# Shaping a nanobody against a Rhodopirellula response regulator

A glutamate juts from a helix of our target, a two-component system response regulator from Rhodopirellula, and the starting nanobody's CDR2 loop cradles it in hydrogen bonds. Every structure and binding outcome here is inferred by computation, not observed in an experiment.

Target sequence: MPVVLIVDDEPDIRESVQRWLSSAGMSTGFACDGMDCLAQAAKLCPDLIVMDVLMPRMNGITAIRELRNNDKFATTPILVLSASLADENEAYIAGANQVLAKPYQGRQLIQVVQQLLLDETRLSDGKAIST

Starting nanobody: EVQLVESGGGVVQPGRSLRLSCAASGFLFEYFPMHWVRQAPGKGLEWIGYIGSLGSSDYNPSLKSLVTISRDDSTNTLYLQMNSLRAEDTAIYYCAKPGGGGYPPGNVEYLTYWGKGTLVTVSS

In silico complex, binder last:
Amino acid sequence: MPVVLIVDDEPDIRESVQRWLSSAGMSTGFACDGMDCLAQAAKLCPDLIVMDVLMPRMNGITAIRELRNNDKFATTPILVLSASLADENEAYIAGANQVLAKPYQGRQLIQVVQQLLLDETRLSDGKAIST
Amino acid sequence: EVQLVESGGGVVQPGRSLRLSCAASGFLFEYFPMHWVRQAPGKGLEWIGYIGSLGSSDYNPSLKSLVTISRDDSTNTLYLQMNSLRAEDTAIYYCAKPGGGGYPPGNVEYLTYWGKGTLVTVSS
């Protein structure tokens, strides 16, 4: 069962994302801002992180940079939820795997999370390398 | 199964323009960033640029004035427009999708899915 860390400063959003991901067979943990994200990620060792951008103390973009500076989370998939196109490049530069625009549907979130988890676990004995 | 198929390569004269296409299937193309990379004869892989799912893009500084990446999510197609082509632009051009790793754009080691490439030869 994949473990997903949900990082958002709004409790209603964390609960909604939890309900959608739990319905798809995932376990969830919470963090309320970027600082809390770093502490909870170290504790939970999540398989994927869902990250909001605008949060107090430490925003999501800064949190991504800090996570990527830690070898433990160098390859952990990070999905950014953003209301702003302006954040997209900055999120990818910081190390996000994907950005999903707000507003989004629960089905979209589930499908994107499932694809990211599949991409991380993809192994090819003999390496299927395209030319 | 993620599949990427490039097309539009061929022999082209210096100074001309060329648009390459990449047909994508097997994943939700509209939700993922996509990349172009090239490899000149006898050279290593050179990252060209990417376009995000929301349409923002960034490029290798050495190629920025030469290239434009665009996407059409209704046809699951990625494009590379190249202008004012030079002999040194002769290369195999690949489209690529990143995998689960979270490294900055431009590091080709983290591009998990690749097409077979399309050859562009710039020759008089």
């Amino acid at each position: 069962m994949p473990v997903v860390l949900i990082v958002d400063d709004e409790p209603d959003i964390r609960e909604s994302v939890q309900r959608w991901l739990s319905s798809a067979g995932m376990s969830t943990g919470f963090a309320c801002d970027g600082m809390d994200c770093l502490a909870q990620a170290a504790k939970l060792c999540p398989d994927l992180i869902v990250m909001d951008v605008l949060m107090p103390r430490m925003n999501g973009i800064t949190a991504i940079r800090e996570l990527r500076n830690n070898d433990k989370f160098a390859t952990t998939p990070i999905l950014v939820l953003s209301a702003s196109l302006a954040d997209e490049n900055e999120a990818y530069i910081a190390g996000a795997n994907q950005v999903l625009a707000k507003p989004y549907q629960g089905r979209q979130l589930i499908q994107v999370v499932q694809q990211l988890l599949l991409d991380e676990t993809r192994l090819s004995d003999g390496k299927a390398i395209s030319t | 199964e993620v599949q990427l198929v490039e097309s539009g390569g061929g022999v082209v004269q210096p100074g001309r323009s060329l648009r390459l296409s990449c047909a994508a299937s097997g994943f939700l193309f509209e939700y993922f960033p996509m990349h172009w990379v090239r490899q000149a004869p006898g050279k290593g892989l050179e990252w060209i640029g990417y376009i995000g799912s929301l349409g923002s893009s960034d490029y290798n500084p050495s190629l920025k004035s030469l290239v434009t990446i665009s996407r059409d999510d209704s046809t699951n197609t990625l494009y590379l427009q190249m202008n004012s082509l030079r002999a040194e632009d002769t290369a195999i051009y690949y489209c690529a999708k990143p995998g689960g790793g979270g490294y900055p754009p431009g590091n080709v080691e983290y591009l998990t899915y690749w097409g077979k490439g399309t050859l562009v030869t710039v020759s008089s």

Residues are numbered sequentially along each chain, not by an antibody scheme. Each candidate changes the parent sequence, meaning the best nanobody so far.

## 1. Candidate P98N

Q: Pro98 in CDR3 only grazes target Asp119. How would P98N change the interaction?

A: It likely wouldn't change predicted binding. The asparagine merely brushes target Asn97 and Asp119, apparently too lightly to matter. The parent sequence stays.

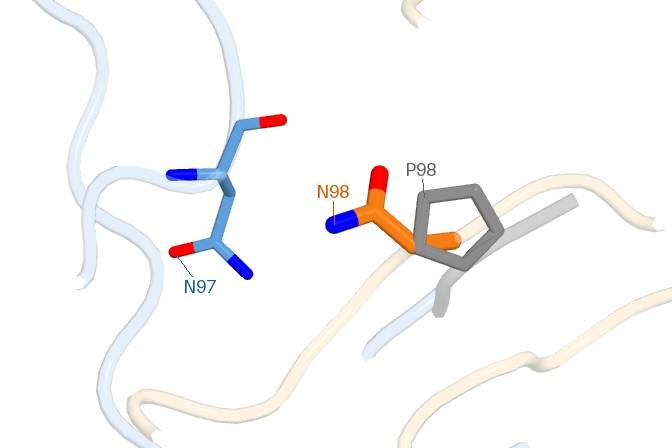
P98N beside target Asn97, with the old side chain gray, the new one orange and the target's residues blue. Here and below, any dashes link polar atoms that lie close in one sampled model; the text counts only contacts that most of the models share.

## 2. Candidate Y103F, P105L

Q: In CDR3, Tyr103 skims target Ala74, Thr75, Tyr92 and Gly95, while Pro105 rests on target Tyr92 and Ile93. Does Y103F with P105L strengthen, weaken or preserve binding?

A: Strengthens, by this prediction, and both changes carry forward. The new side chains touch the target only lightly, and hydrogen bonds to its Arg68, Asn89 and Asn97 are lost elsewhere, so the contacts don't explain the gain.

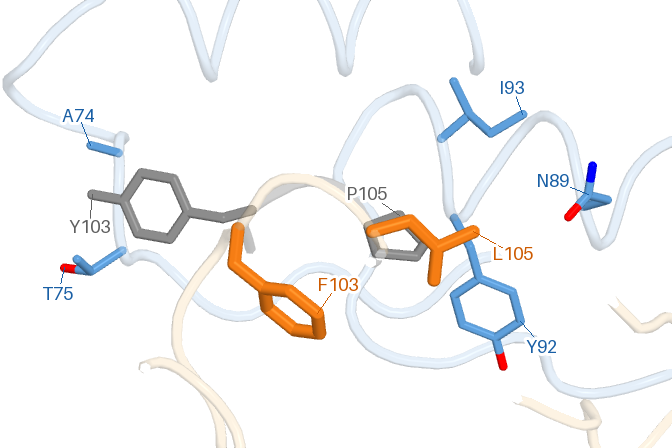
Y103F and P105L with target Ala74, Thr75, Asn89, Tyr92 and Ile93.

## 3. Candidate G52Y, K97R

Q: CDR2's Gly52 lightly touches target Glu88 and Tyr92, and CDR3's Lys97 forms a salt bridge with target Asp119. What is the expected effect of G52Y with K97R?

A: They are expected to diminish binding greatly, and both are dropped. No reliable bound structure emerges. Arginine keeps the charge, so crowding by tyrosine is plausible, but neither change is tested alone.

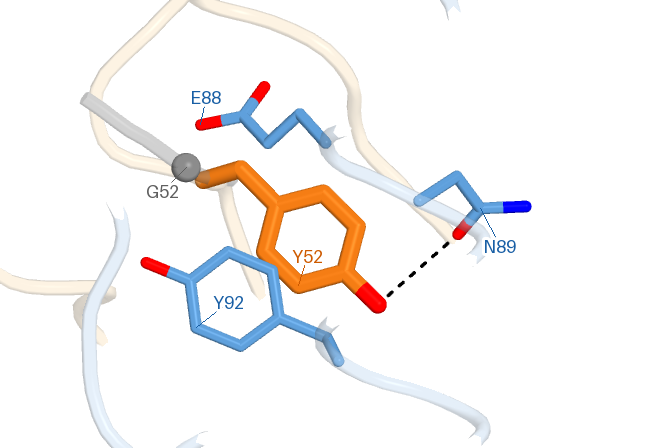
G52Y with target Glu88, Asn89 and Tyr92.

## 4. Candidate P104R

Q: Pro104 in CDR3 has no lasting contact with the target. If built, would the P104R variant beat the parent sequence?

A: Most likely yes, as modelled, and it is kept. The arginine lies against target Arg68 and hydrogen-bonds to its backbone, while binder Phe103 and Leu105 settle onto target Tyr92 and Ile93. These gains seem to outweigh bringing positive charges together.

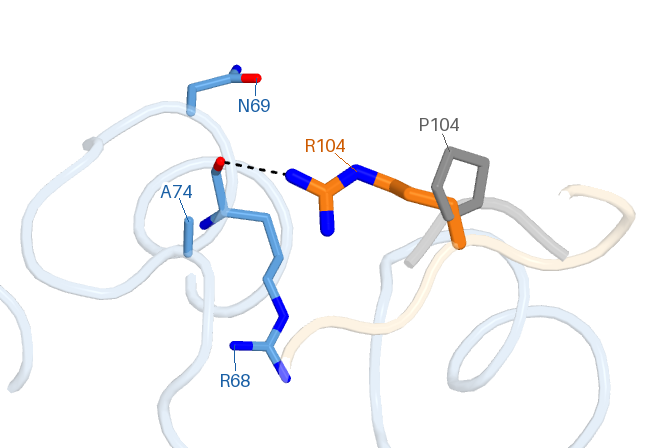
P104R with target Arg68, Asn69 and Ala74.

## 5. Candidate P33A, L54G, R104P

Q: CDR1's Pro33 sits on target Tyr92, CDR2's Leu54 on target Glu88 and Ala101, and CDR3's Arg104 on target Arg68. Will the target be bound less tightly after P33A, L54G and R104P?

A: Yes, far less tightly in the prediction, so the set is discarded. Ala33 adds a backbone hydrogen bond to target Gln98, but Gly54 gives up side-chain packing and Pro104 lets go of target Arg68. Undoing the previous gain probably contributes, though the effects are entangled.

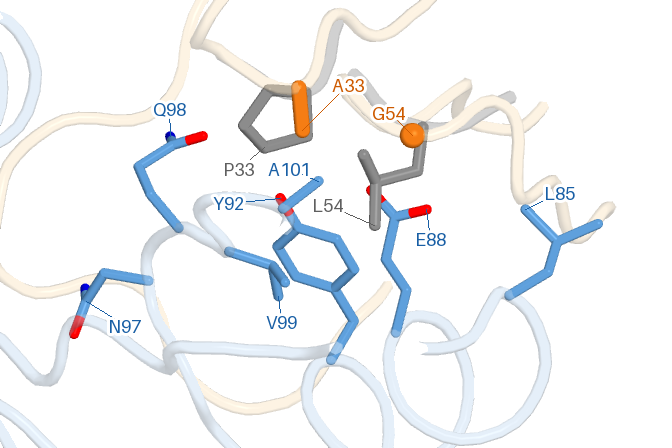
L54G and P33A with target residues including Glu88, Tyr92, Gln98 and Ala101.

## 6. Candidate S53W

Q: Ser53 in CDR2 hydrogen-bonds to target Glu88 through its own backbone, and also to the backbone of target Val99. How does S53W fare against the parent sequence?

A: It is predicted to fare far worse and is rejected. The complex cannot be modelled with confidence. Tryptophan's broad double ring may simply not fit here.

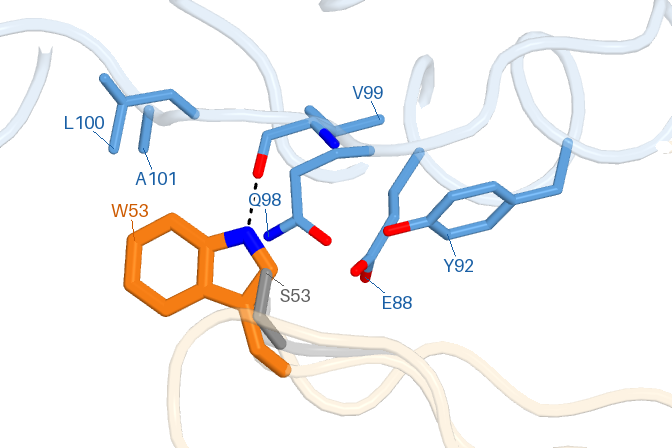
S53W with target Glu88, Tyr92 and Gln98 through Ala101.

## 7. Candidate L54I, F103Y, L105P

Q: Binder Leu54 meets target Glu88 and Ala101, Phe103 meets target Tyr92, Gly95 and Ala96, and Leu105 meets target Tyr92 and Ile93. How would L54I, F103Y and L105P change the interaction?

A: They would weaken it, as computed, and none is kept. Ile54 adds target Leu85 and Val99, and Pro105 keeps the same partners, but Tyr103 retains only target Tyr92, and binder Arg104 leaves target Arg68. A shifted CDR3 may cost more than CDR2 gains.

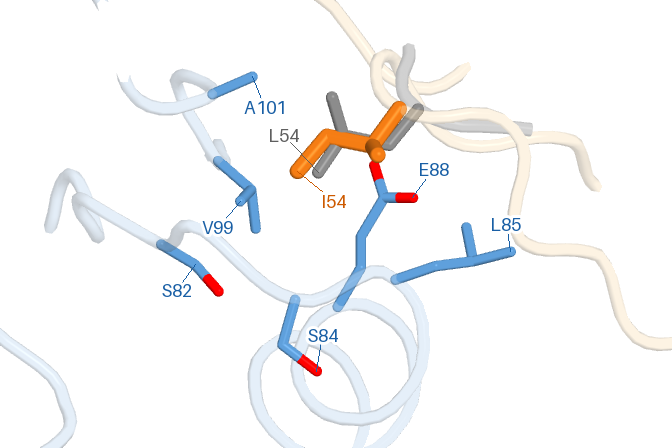
L54I with target residues including Leu85, Glu88, Val99 and Ala101.

## 8. Candidate G55E

Q: The backbone of Gly55 in CDR2 hydrogen-bonds to target Glu88. Does G55E strengthen, weaken or preserve binding?

A: Preserves it, by this prediction, so the parent sequence stands. The bond survives, and the new acid is probably tolerated because its side chain does not engage the target.

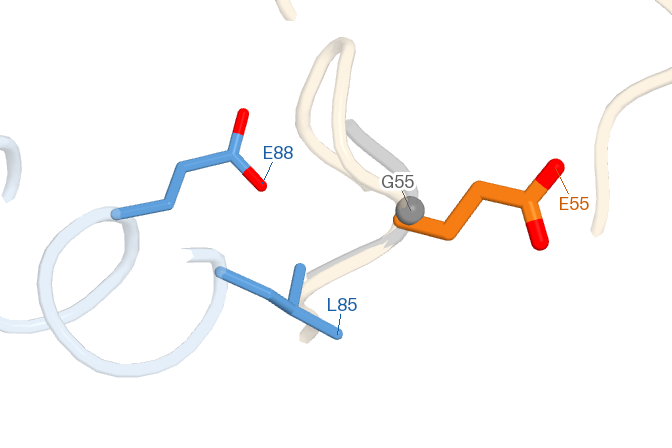
G55E with target Leu85 and Glu88.

## 9. Candidate Y31F

Q: Tyr31 in CDR1 lies against target Leu100, Gln108 and Val112, and hydrogen-bonds to target Gln108 and, by its backbone, Gln98. What is the expected effect of Y31F?

A: It is expected to have essentially none and is not adopted. Phenylalanine loses only the bond to Gln108, suggesting that the hydroxyl adds little.

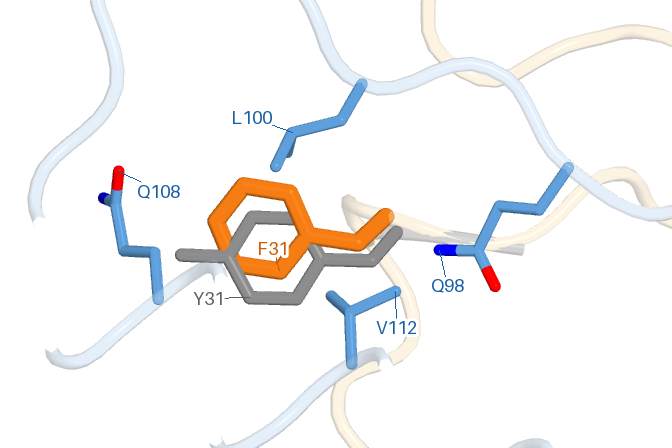
Y31F with target Gln98, Leu100, Gln108 and Val112.

## 10. Candidate G100Y

Q: Gly100 in CDR3 makes a backbone hydrogen bond to target Asn97. Would a G100Y variant beat the parent sequence?

A: Probably not; it is predicted to fall far short, so glycine stays. Tyrosine reaches target Thr75, Pro77, Glu120 and Leu123, but the Asn97 bond disappears and binder Arg104 releases target Arg68. The ring likely displaces the loop.

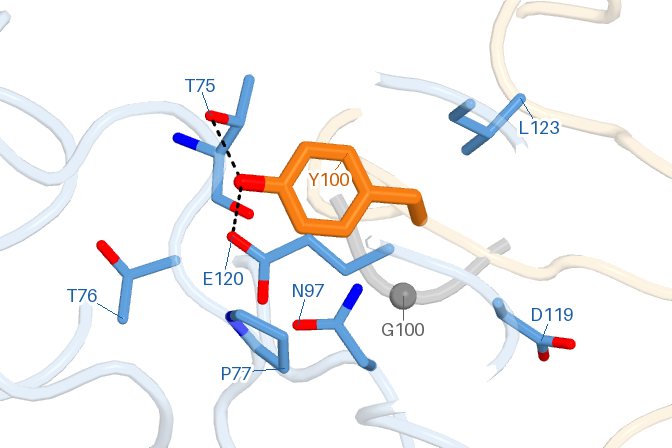
G100Y with target residues including Thr75, Pro77, Asn97, Glu120 and Leu123.

## 11. Candidate L54G

Q: CDR2's Leu54 leans on target Glu88 and Ala101, its backbone bonded to that glutamate. Will the target be bound less tightly after L54G alone?

A: No, about equally tightly in the model, and leucine is retained. Gly54 keeps the backbone bond. CDR3 trades hydrogen bonds to target Asn97 and Asp119 for others to Glu120 and Ser124, perhaps offsetting the lost packing. This change alone therefore doesn't account for candidate 5.

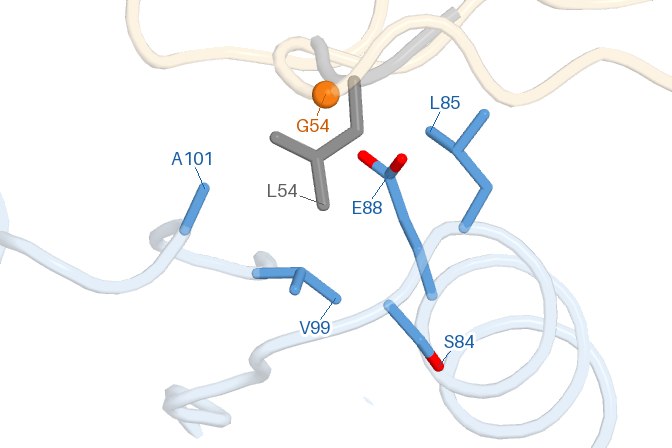
L54G with target Ser84, Leu85, Glu88, Val99 and Ala101.

## 12. Candidate F103Q

Q: Phe103 in CDR3 covers target Tyr92, Gly95 and Ala96. How does F103Q fare against the parent sequence?

A: It is predicted to fare better and carries forward. Glutamine lies along target Gly95, Ala96 and Asn97, while binder Gly100 and Glu109 gain backbone bonds to target Glu120 and Ser124. A flexible polar side chain may suit this target loop better than a ring does.

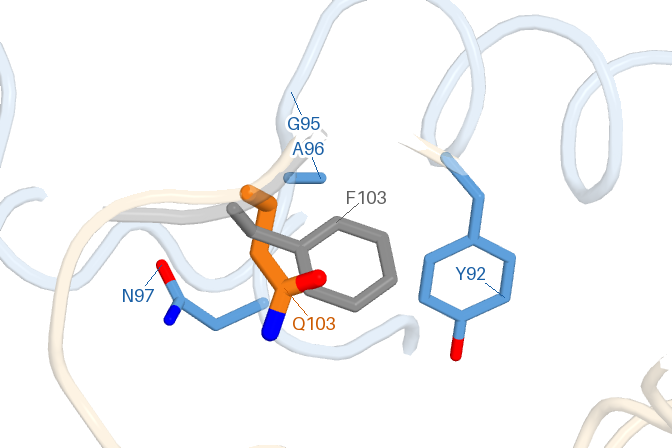
F103Q with target Tyr92, Gly95, Ala96 and Asn97.

## 13. Candidate Y31L, P33A, P98N

Q: Binder Tyr31 engages target Gln98, Leu100, Gln108 and Val112, Pro33 rests on target Tyr92, and Pro98 grazes target Asp119. How would Y31L, P33A and P98N change the interaction?

A: They would strengthen it, as computed, and all are kept. Leu31 holds only target Val112, but Ala33 adds a backbone hydrogen bond to target Gln98, Asn98 bonds to target Asn97, and binder Gln103 bonds to the backbone of target Tyr92 and Ala96. Replacing prolines frees backbone NH groups and may let the loops settle. Still, no single change earns the credit, and P98N alone was neutral earlier.

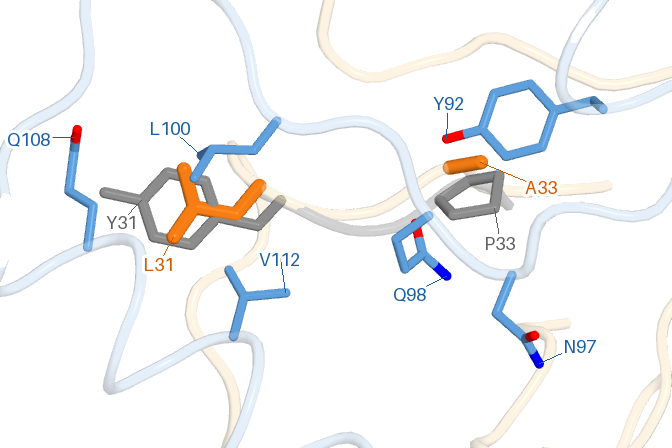
Y31L and P33A with target residues including Tyr92, Gln98, Leu100 and Val112.

## 14. Candidate F32E, S53Y

Q: CDR1's Phe32 nestles against target Gln98, Val112 and Gln115, and CDR2's Ser53 bonds to target Glu88 and Val99. Does F32E with S53Y strengthen, weaken or preserve binding?

A: Preserves it, by this prediction, leaving the parent sequence in place. Glu32 scarcely reaches target Gln98. Tyr53 keeps the Glu88 bond, lies on target Leu100 and bonds to the backbone of target Ala101. Gain and loss may cancel, and tyrosine apparently fits here although tryptophan did not in an earlier parent sequence.

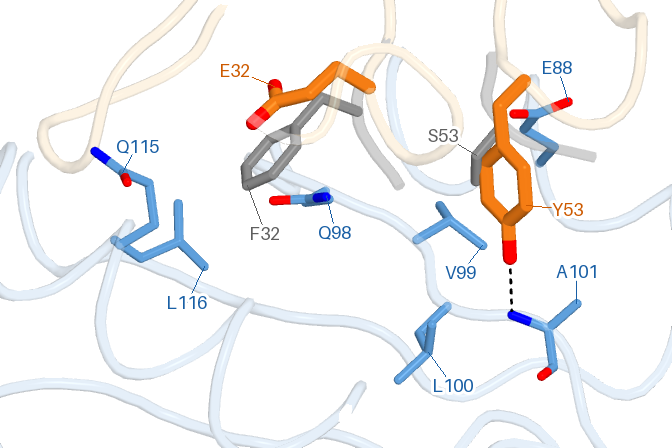
S53Y and F32E with target residues including Glu88, Gln98, Leu100, Ala101 and Gln115.

## 15. Candidate G100Y

Q: Binder Gly100 now skims target Thr75 through Pro77, Asn97, Leu116, Asp119, Glu120 and Leu123. What is the expected effect of G100Y in this setting?

A: It is expected to diminish binding sharply and is dropped. Tyrosine settles only on target Leu123, and neighboring CDR3 residues lose hydrogen bonds to target Asn97 and Tyr92. Again, the space seems too tight for a ring.

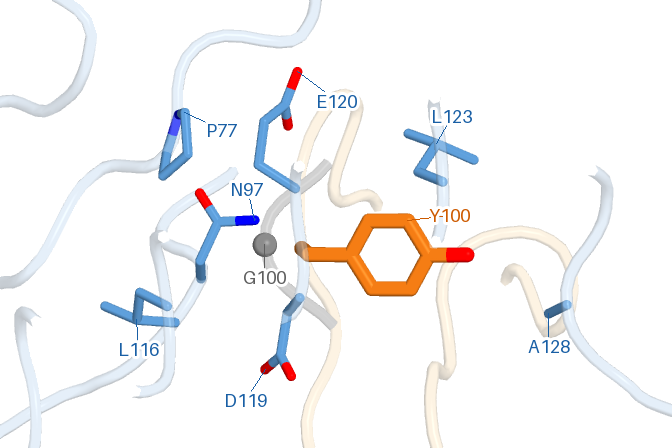
G100Y with target residues including Pro77, Asn97, Asp119 and Leu123.

## What this target wants

Candidate 13 is the best design, predicted to bind far better than the start. It carries Y31L, P33A, P98N, Y103Q, P104R and P105L.

Final nanobody: EVQLVESGGGVVQPGRSLRLSCAASGFLFELFAMHWVRQAPGKGLEWIGYIGSLGSSDYNPSLKSLVTISRDDSTNTLYLQMNSLRAEDTAIYYCAKNGGGGQRLGNVEYLTYWGKGTLVTVSS

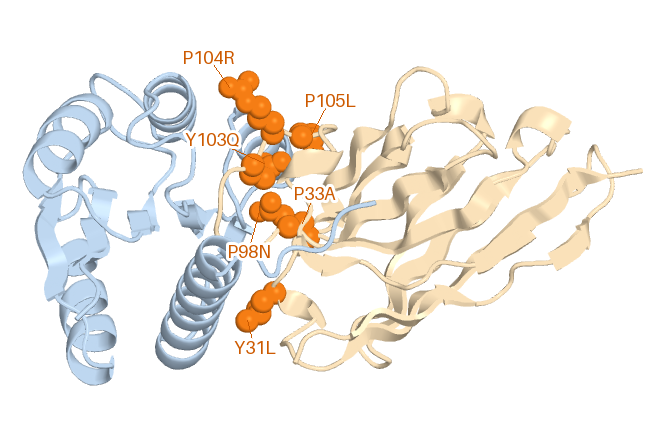
The final complex, with the target pale blue, the binder pale orange and side chains that differ from the start as orange spheres.

The predictions favor a binder that brings its backbone close to the target. Binder residues 53 to 56 surround target Glu88, while binder Asn98, Gly99 and Gly101 hydrogen-bond to target Asn97. Nonpolar side chains complete the fit, with binder Leu31 and Phe32 on target Val112, and Ala33 and Leu105 on target Tyr92. Binder Lys97 supplies a positive charge for target Asp119.

The clearest single gains in the binder come from polar glutamine at 103 and arginine at 104, although the latter shows no steady contact in the final model. Positions 31, 54 and 55 look more forgiving. The predictions argue against tyrosine in place of Gly100, tryptophan at 53, G52Y paired with K97R, and the combinations that restore proline at 104 or 105.